Student: The target is an ArsR/SmtB family metalloregulator transcription factor from Allisonella: MDAIVFALLCKALSDSNRVKIVELLVNGEMCGCKLLDNLQITQPTLSHHMKILSECGLVKSRRVWKNIYYSLNCETLTAFQNYVEHLKCGPSCMALAEGDLC

The starting binder is a nanobody, numbered sequentially along its chain: EVQLQASGGGLVQAGGSLRLSCAASGSSFYILSMAWYRQSPGKERELVAKSLDKSTKYADSVKGRFTISNDAAKNTVDLQMNSLKPEDTAVYYCNARVLRVREDTLRLAEVWGQGTQVTVSS

Here is the predicted structure of the unmutated complex.
Amino acid sequence: MDAIVFALLCKALSDSNRVKIVELLVNGEMCGCKLLDNLQITQPTLSHHMKILSECGLVKSRRVWKNIYYSLNCETLTAFQNYVEHLKCGPSCMALAEGDLC
Amino acid sequence: EVQLQASGGGLVQAGGSLRLSCAASGSSFYILSMAWYRQSPGKERELVAKSLDKSTKYADSVKGRFTISNDAAKNTVDLQMNSLKPEDTAVYYCNARVLRVREDTLRLAEVWGQGTQVTVSS
Repeated sequence: MDAIVFALLCKALSDSNRVKIVELLVNGEMCGCKLLDNLQITQPTLSHHMKILSECGLVKSRRVWKNIYYSLNCETLTAFQNYVEHLKCGPSCMALAEGDLC
Repeated sequence: EVQLQASGGGLVQAGGSLRLSCAASGSSFYILSMAWYRQSPGKERELVAKSLDKSTKYADSVKGRFTISNDAAKNTVDLQMNSLKPEDTAVYYCNARVLRVREDTLRLAEVWGQGTQVTVSS
């Protein structure tokens, strides 16, 4: 993953409701109605957020009868997590710091 | 756009080996996963092997005989096929799931390569 792809995923997550949606989906898929029960937003606002999350590949959906079920896309989320894992202080930055810049 | 080019097919005797290669080319994309599928005459296309980040998945029929490996720097995925059997005869297809970058947007896409024939004679 490069910085451009990472920045665009961060842009998709730059809304507290979208972060909450991702958190709600951590333990499995949920229907739109259940997501609404956990959020203080309207159905059109939820649909807007789910479009953003689905188009960037963070969320998947499937239709069952009249309902849409949402789940996390583990392919995209794992790629994001791996990039974030590399954004940490290295040993040379933390070790031997003498009041100089890190 | 993203294009997949598969190569390495051919004719081999039972017990032999082949190595398939698939290269992704194009601009402004990131590969999430690459996979090999196959389709035998009269059957549905089936997953053979999938490479996703640091994990792999294999069809039961090829476990222990086939090995998928990737090279992220070259955007390639290879399938090493050992101990080949006549029932492995099929057209093999490379598949990738990618994130396409267009201006300030990111779009998930699935891409398929051209098939490559693998024939295993008894």

Tutor: All the structures and binding outcomes here are computed predictions, not measurements.

Student: Do L52->W and R97->N together make the binder less effective?

Tutor: No, it is predicted to be more effective. In CDR2, tryptophan rests against target E75 as leucine did, while position 97 in CDR3 only grazes E75 before and after. The larger ring may offer more surface, but neither mutation can be credited alone. This becomes the template, the design that the next step builds on and is compared with.

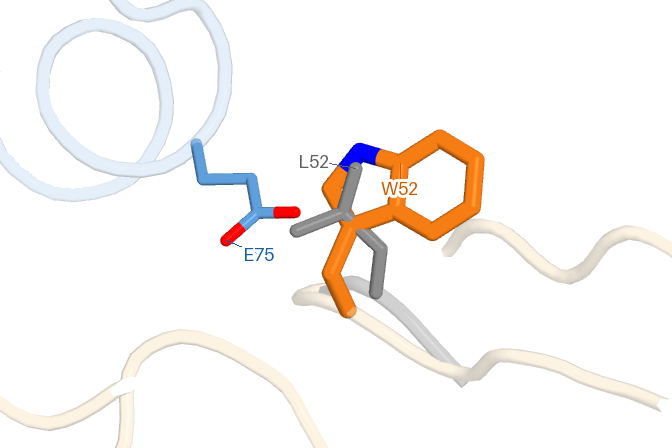
L52->W beside target E75, with the old side chain gray, the new one orange and target residues blue. In every panel, a dashed line is a polar contact in that particular model; the text follows the consensus of the predictions, so the two can differ.

Student: Does L32->Y loosen the hold on the target?

Tutor: Yes, the predicted hold is far weaker. L32 in CDR1 lies against target E75 and T76, and with tyrosine there is no reliable bound structure. The ring is probably too bulky for that spot, so leucine stays.

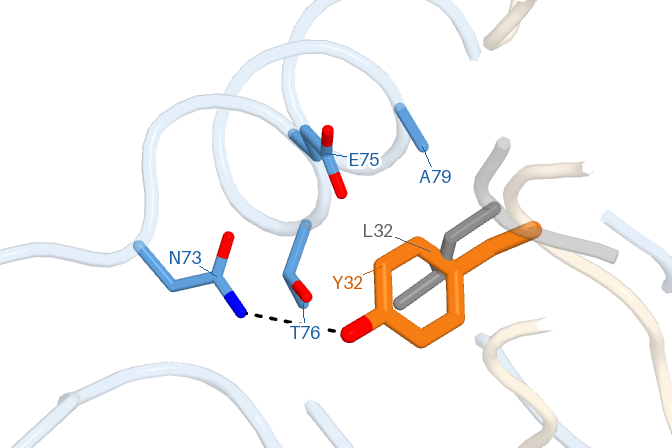
L32->Y with target N73, E75, T76 and A79.

Student: Sum up the effect of L106->G with R107->F.

Tutor: Greatly reduced binding is predicted, with no dependable placement of the binder. In CDR3, L106 fills a hydrophobic patch of target V5, L8, L9 and C56, and R107 forms a salt bridge with target E55. Glycine removes the nonpolar side chain and phenylalanine removes the charge. Either loss could matter, and neither mutation is kept.

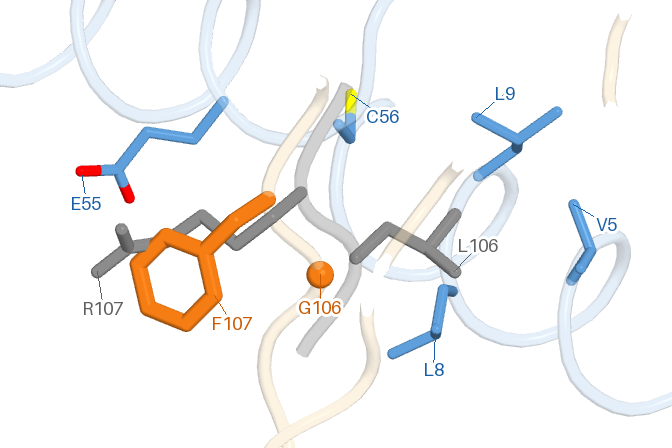
L106->G and R107->F with target V5, L8, L9, E55 and C56.

Student: Is binding stronger or weaker with D53->F and L106->Y?

Tutor: Much weaker in the prediction, and the binder's position becomes uncertain. D53 in CDR2 touches target T78 and hydrogen bonds to target N82, a bond phenylalanine's side chain cannot make. Tyrosine also brings a large ring to L106's patch. This step cannot separate the two effects, and the template stands.

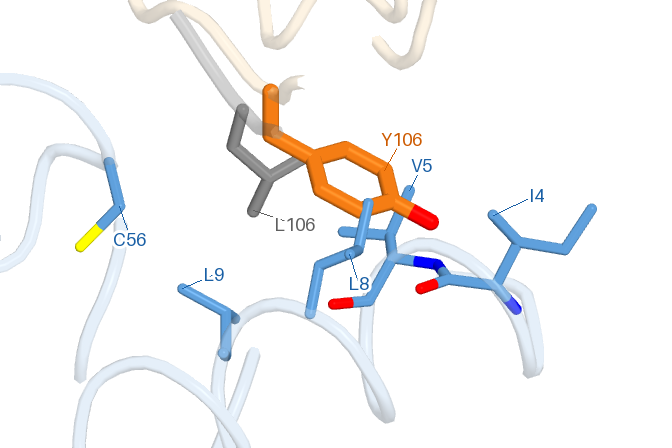
L106->Y overlaid on the template's pose, with target I4, V5, L8, L9 and C56.

Student: Does M34->W sacrifice binding strength?

Tutor: No, predicted strength is about the same. Neither methionine nor tryptophan at this CDR1 position makes lasting contact with the target, which may be why the extra bulk matters little. The template keeps methionine.

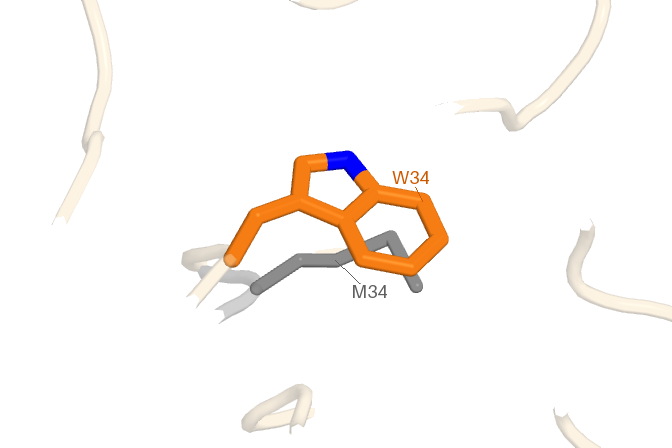
M34->W, with no target residue near enough to draw.

Student: Does L106->Y on its own make the binder less effective?

Tutor: Yes, it is predicted to be far less effective. Leucine's fit against target V5, L8, L9 and C56 gives way to a complex that cannot be modelled with confidence. So this mutation does great harm even without D53->F, and it is dropped. The patch seems to suit a compact, branched side chain better than a flat ring with a hydroxyl.

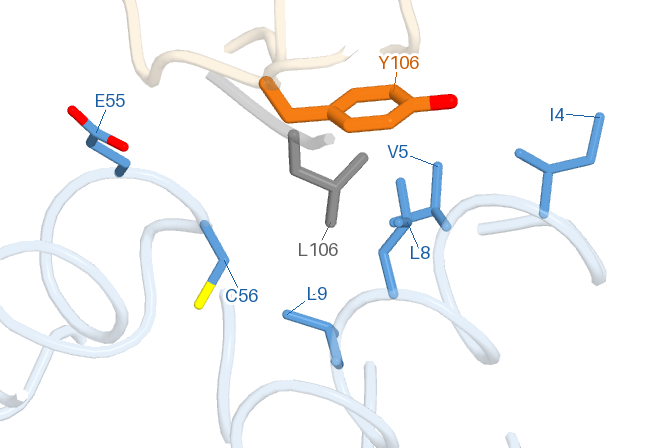
L106->Y with target I4, V5, L8, L9, E55 and C56.

Student: Does L108->Y reduce the binder's hold?

Tutor: No, the predicted hold becomes firmer. With either residue, this CDR3 position hydrogen bonds through its backbone to the backbone of target E55 and lies against target G57. Glycine has no side chain, so a ring might cover that surface well, though the unchanged contacts don't establish the reason. Y108 joins the template.

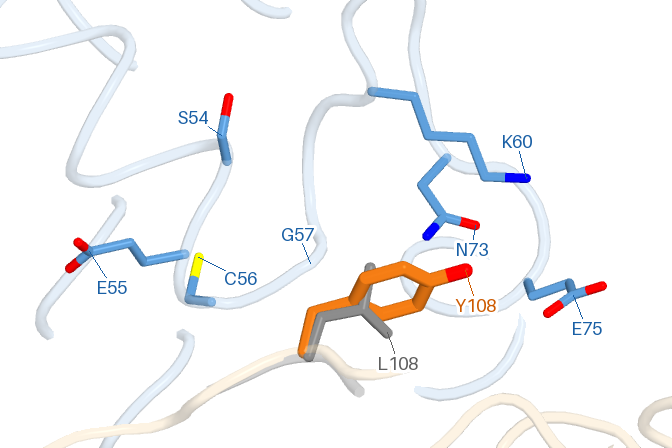
L108->Y with target S54, E55, C56, G57, K60, N73 and E75.

Student: What is the consequence of S33->T?

Tutor: Predicted binding is reduced. S33 in CDR1 hydrogen bonds to target E75, whereas threonine merely touches it, and binder Y30 also loses contact with target A79. Threonine still has a hydroxyl, but its extra methyl may stop that group from pointing at the carboxylate. Serine stays.

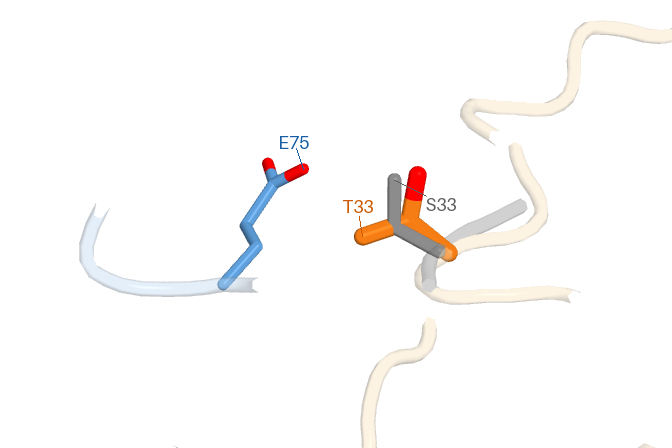
S33->T beside target E75.

Student: Stronger or weaker with K57->E and E103->G?

Tutor: Stronger, the prediction says. Binder positions 57 in CDR2 and 103 in CDR3 have no persistent contact with the target before or after. Elsewhere, though, binder W52 gains contacts with target C74 and T78. The effect may be indirect, through charge or loop shape, and cannot be assigned to one mutation. Both enter the template.

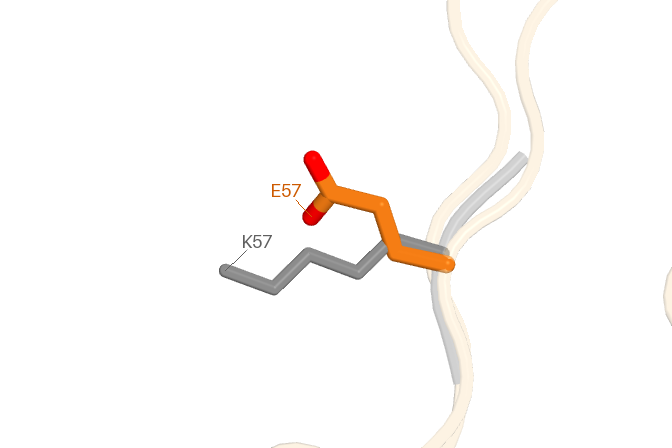
K57->E, with no target residue close enough to show.

Student: Do S33->A and D53->P cost binding strength?

Tutor: Yes, a great deal of predicted strength is lost. Alanine touches target E75 without serine's hydrogen bond. Proline gives up aspartate's bond to target N82 and only brushes T78, while binder W52 loses target C74 and T78. Binder K54 gains a salt bridge to target E85, and binder N97 now presses against E75, but these apparently cannot replace what is lost. The pair is discarded.

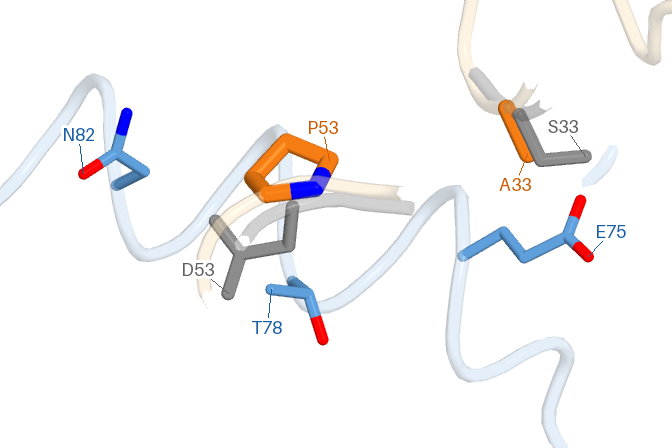
S33->A and D53->P with target E75, T78 and N82.

Student: Is the binder less effective with N97->A and Y108->V?

Tutor: Yes, less effective in the prediction. In the current template N97 hydrogen bonds to target E75, which alanine hardly reaches. Valine keeps the backbone bond to target E55 and the contact with target G57, and binder R107 regains a salt bridge to E55. The missing amide, the missing ring or both could explain the decline. The template is unchanged.

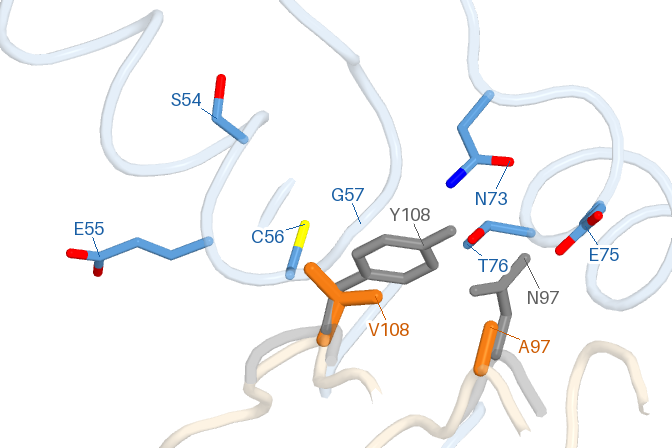
N97->A and Y108->V with target E55, G57, N73, E75 and T76.

Student: Do D53->G and L106->F weaken the hold?

Tutor: Yes, the predicted hold drops sharply, and no trustworthy complex emerges. Glycine has no side chain to meet target T78 and N82, and phenylalanine puts another ring where leucine meets target V5, L8, L9 and C56. That fits the idea that the patch dislikes aromatic bulk, hydroxyl or not, though D53->G could also be responsible. Neither is adopted.

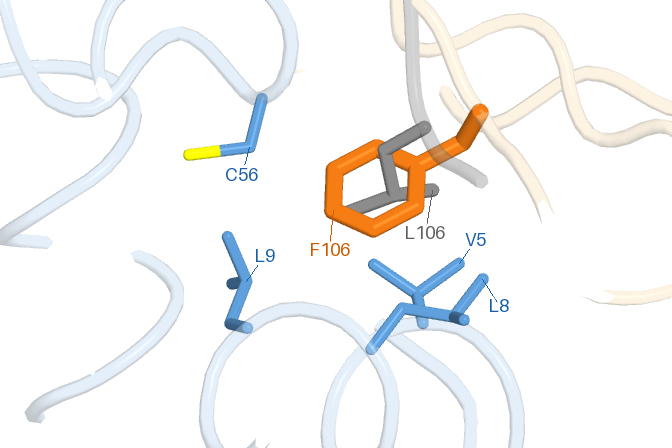
L106->F with target V5, L8, L9 and C56.

Student: Summarise what L32->V with D104->Y does to binding.

Tutor: Reduced binding is predicted. The shorter valine still reaches target E75 but not T76. In CDR3, D104's salt bridge to target K11 is replaced by tyrosine's faint contact with L8 and K11. Binder W52 also loses target C74 and T78, and binder N97 loses its bond to E75. Binder L99 settles against target C56 and binder Y108 bonds to target N73, but these gains seem insufficient, so the template stays.

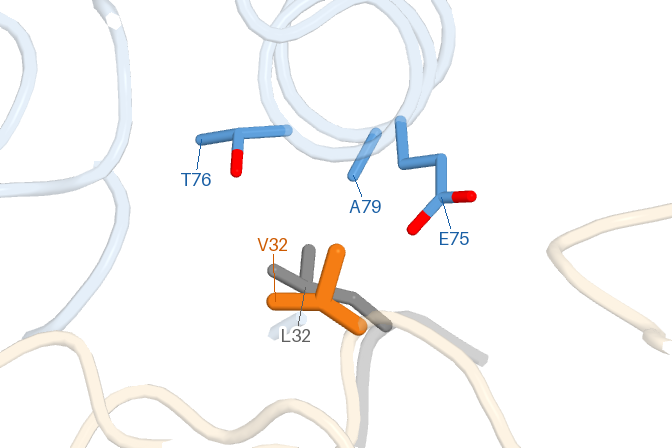
L32->V with target E75, T76 and A79.

Student: Which word fits L99->G with R107->K, stronger or weaker?

Tutor: Weaker, by a wide predicted margin, with no clear binding arrangement. In the template, CDR3's L99 only skims target V5, C56, G57 and T76, and R107 now only skims target E55. Such light contacts hardly explain the drop. Lysine preserves the charge, so glycine loosening the loop is plausible, but unproven. Both are set aside.

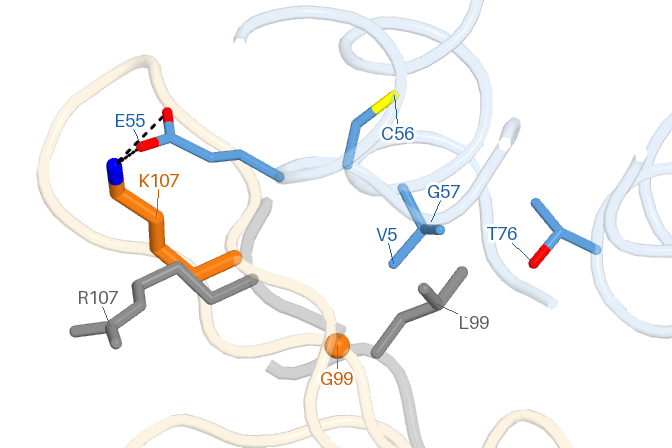
L99->G and R107->K with target V5, E55, C56, G57 and T76.

Student: Do L32->I and L106->M sacrifice strength?

Tutor: Yes, predicted strength falls. Isoleucine still meets target E75 and T76, and methionine still meets target V5, L8, L9 and C56. Around them, binder Y30 gains a hydrogen bond to the backbone of target M1 and a contact with V5, and binder L99 gains target C56. But binder W52 loses target C74 and T78, and binder N97 no longer bonds to E75. Even similar hydrophobic shapes may shift how the binder sits, so both leucines remain.

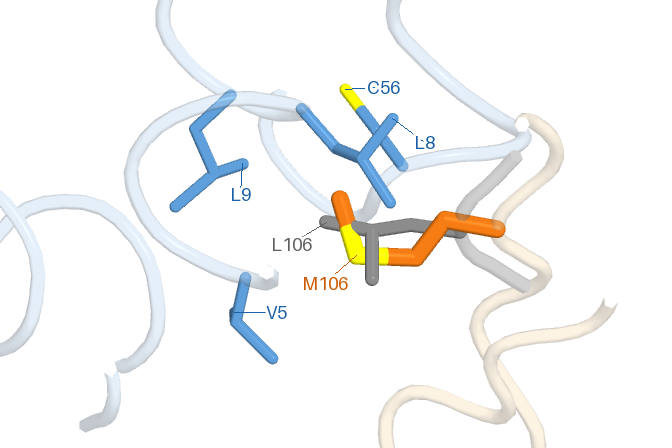
L106->M with target V5, L8, L9 and C56.

Student: Does R100->A make the binder less effective?

Tutor: No, it is predicted to be about equally effective. Although position 100 is in CDR3, neither arginine nor alanine stays in touch with the target, so this charge seems dispensable. With nothing gained, the template keeps arginine.

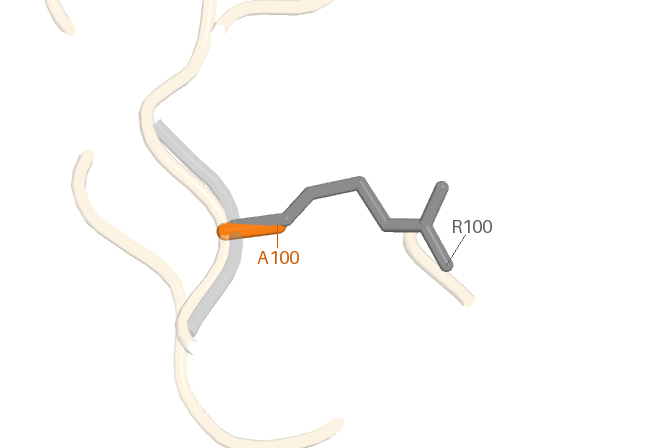
R100->A, with no target residue within drawing range.

Student: Does L99->A lessen the hold on the target?

Tutor: Yes, the predicted hold is greatly reduced. Alanine loses leucine's light contacts with target V5, C56, G57 and T76. CDR1 suffers too, as binder L32 loses target E75 and T76, and Y30 loses target A79. Y30 does gain a bond to the backbone of target M1, and binder R107 a salt bridge to target E55. I infer that L99 supports the neighbouring loop, which would also fit the glycine result. Leucine stays.

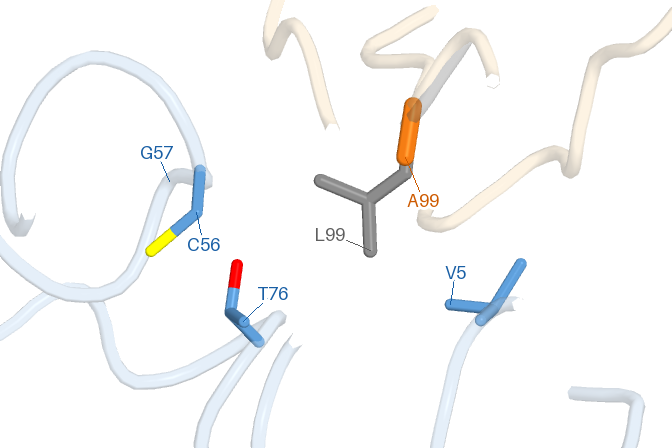
L99->A with target V5, C56, G57 and T76.

Student: What is the consequence of R107->N with Y108->K?

Tutor: Predicted binding is reduced. Asparagine, like arginine, scarcely meets target E55, and lysine keeps the backbone bond to E55 and the contact with target G57. Binder D104 gains a backbone hydrogen bond to target K11, while binder N97 loses its bond to target E75. Losing the ring may contribute, as with valine, but neither replacement is tested alone. The template is retained.

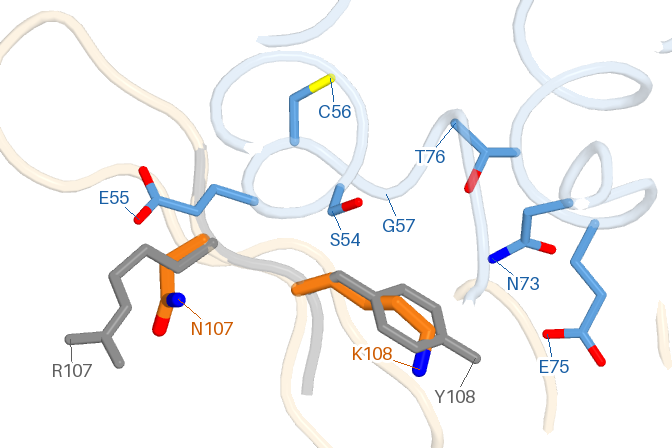
R107->N and Y108->K with target S54, E55, C56, G57, N73 and E75.

Student: Which design comes out best overall?

Tutor: The one carrying L52->W, K57->E, R97->N, E103->G and L108->Y. It is predicted to bind far better than the starting design, with a confidently modelled interface. Its sequence is: EVQLQASGGGLVQAGGSLRLSCAASGSSFYILSMAWYRQSPGKERELVAKSWDKSTEYADSVKGRFTISNDAAKNTVDLQMNSLKPEDTAVYYCNANVLRVRGDTLRYAEVWGQGTQVTVSS

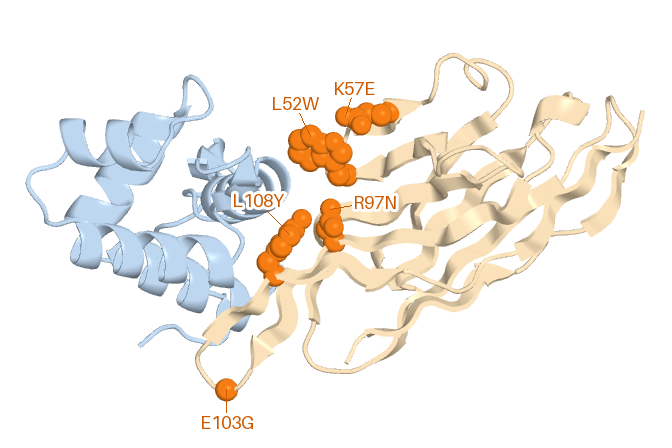
The final complex, with the target pale blue, the binder pale orange and side chains that differ from the start as orange spheres.

Student: What does this target want from a binder?

Tutor: The predictions favor polar partners around target E75: hydrogen bonds from binder S33 and N97, and a salt bridge from binder K50. Beside them, they favor leucine at binder position 32 against target E75 and T76, and tryptophan at 52 against target C74, E75 and T78. Binder D53 supplies a hydrogen bond to target N82, though its worth is never isolated.

On the hydrophobic patch of target V5, L8, L9 and C56, they favor leucine at binder position 106. Binder V101 covers target I4 and L8, Y30 covers target M1 and A79, and D104 offers a negative charge to target K11. At binder position 108 they favor tyrosine over target G57, with its backbone bonded to E55.

They argue against aromatic rings at binder positions 32 and 106, against replacing S33 even with threonine, and against shrinking L99, whose light contacts understate its apparent role.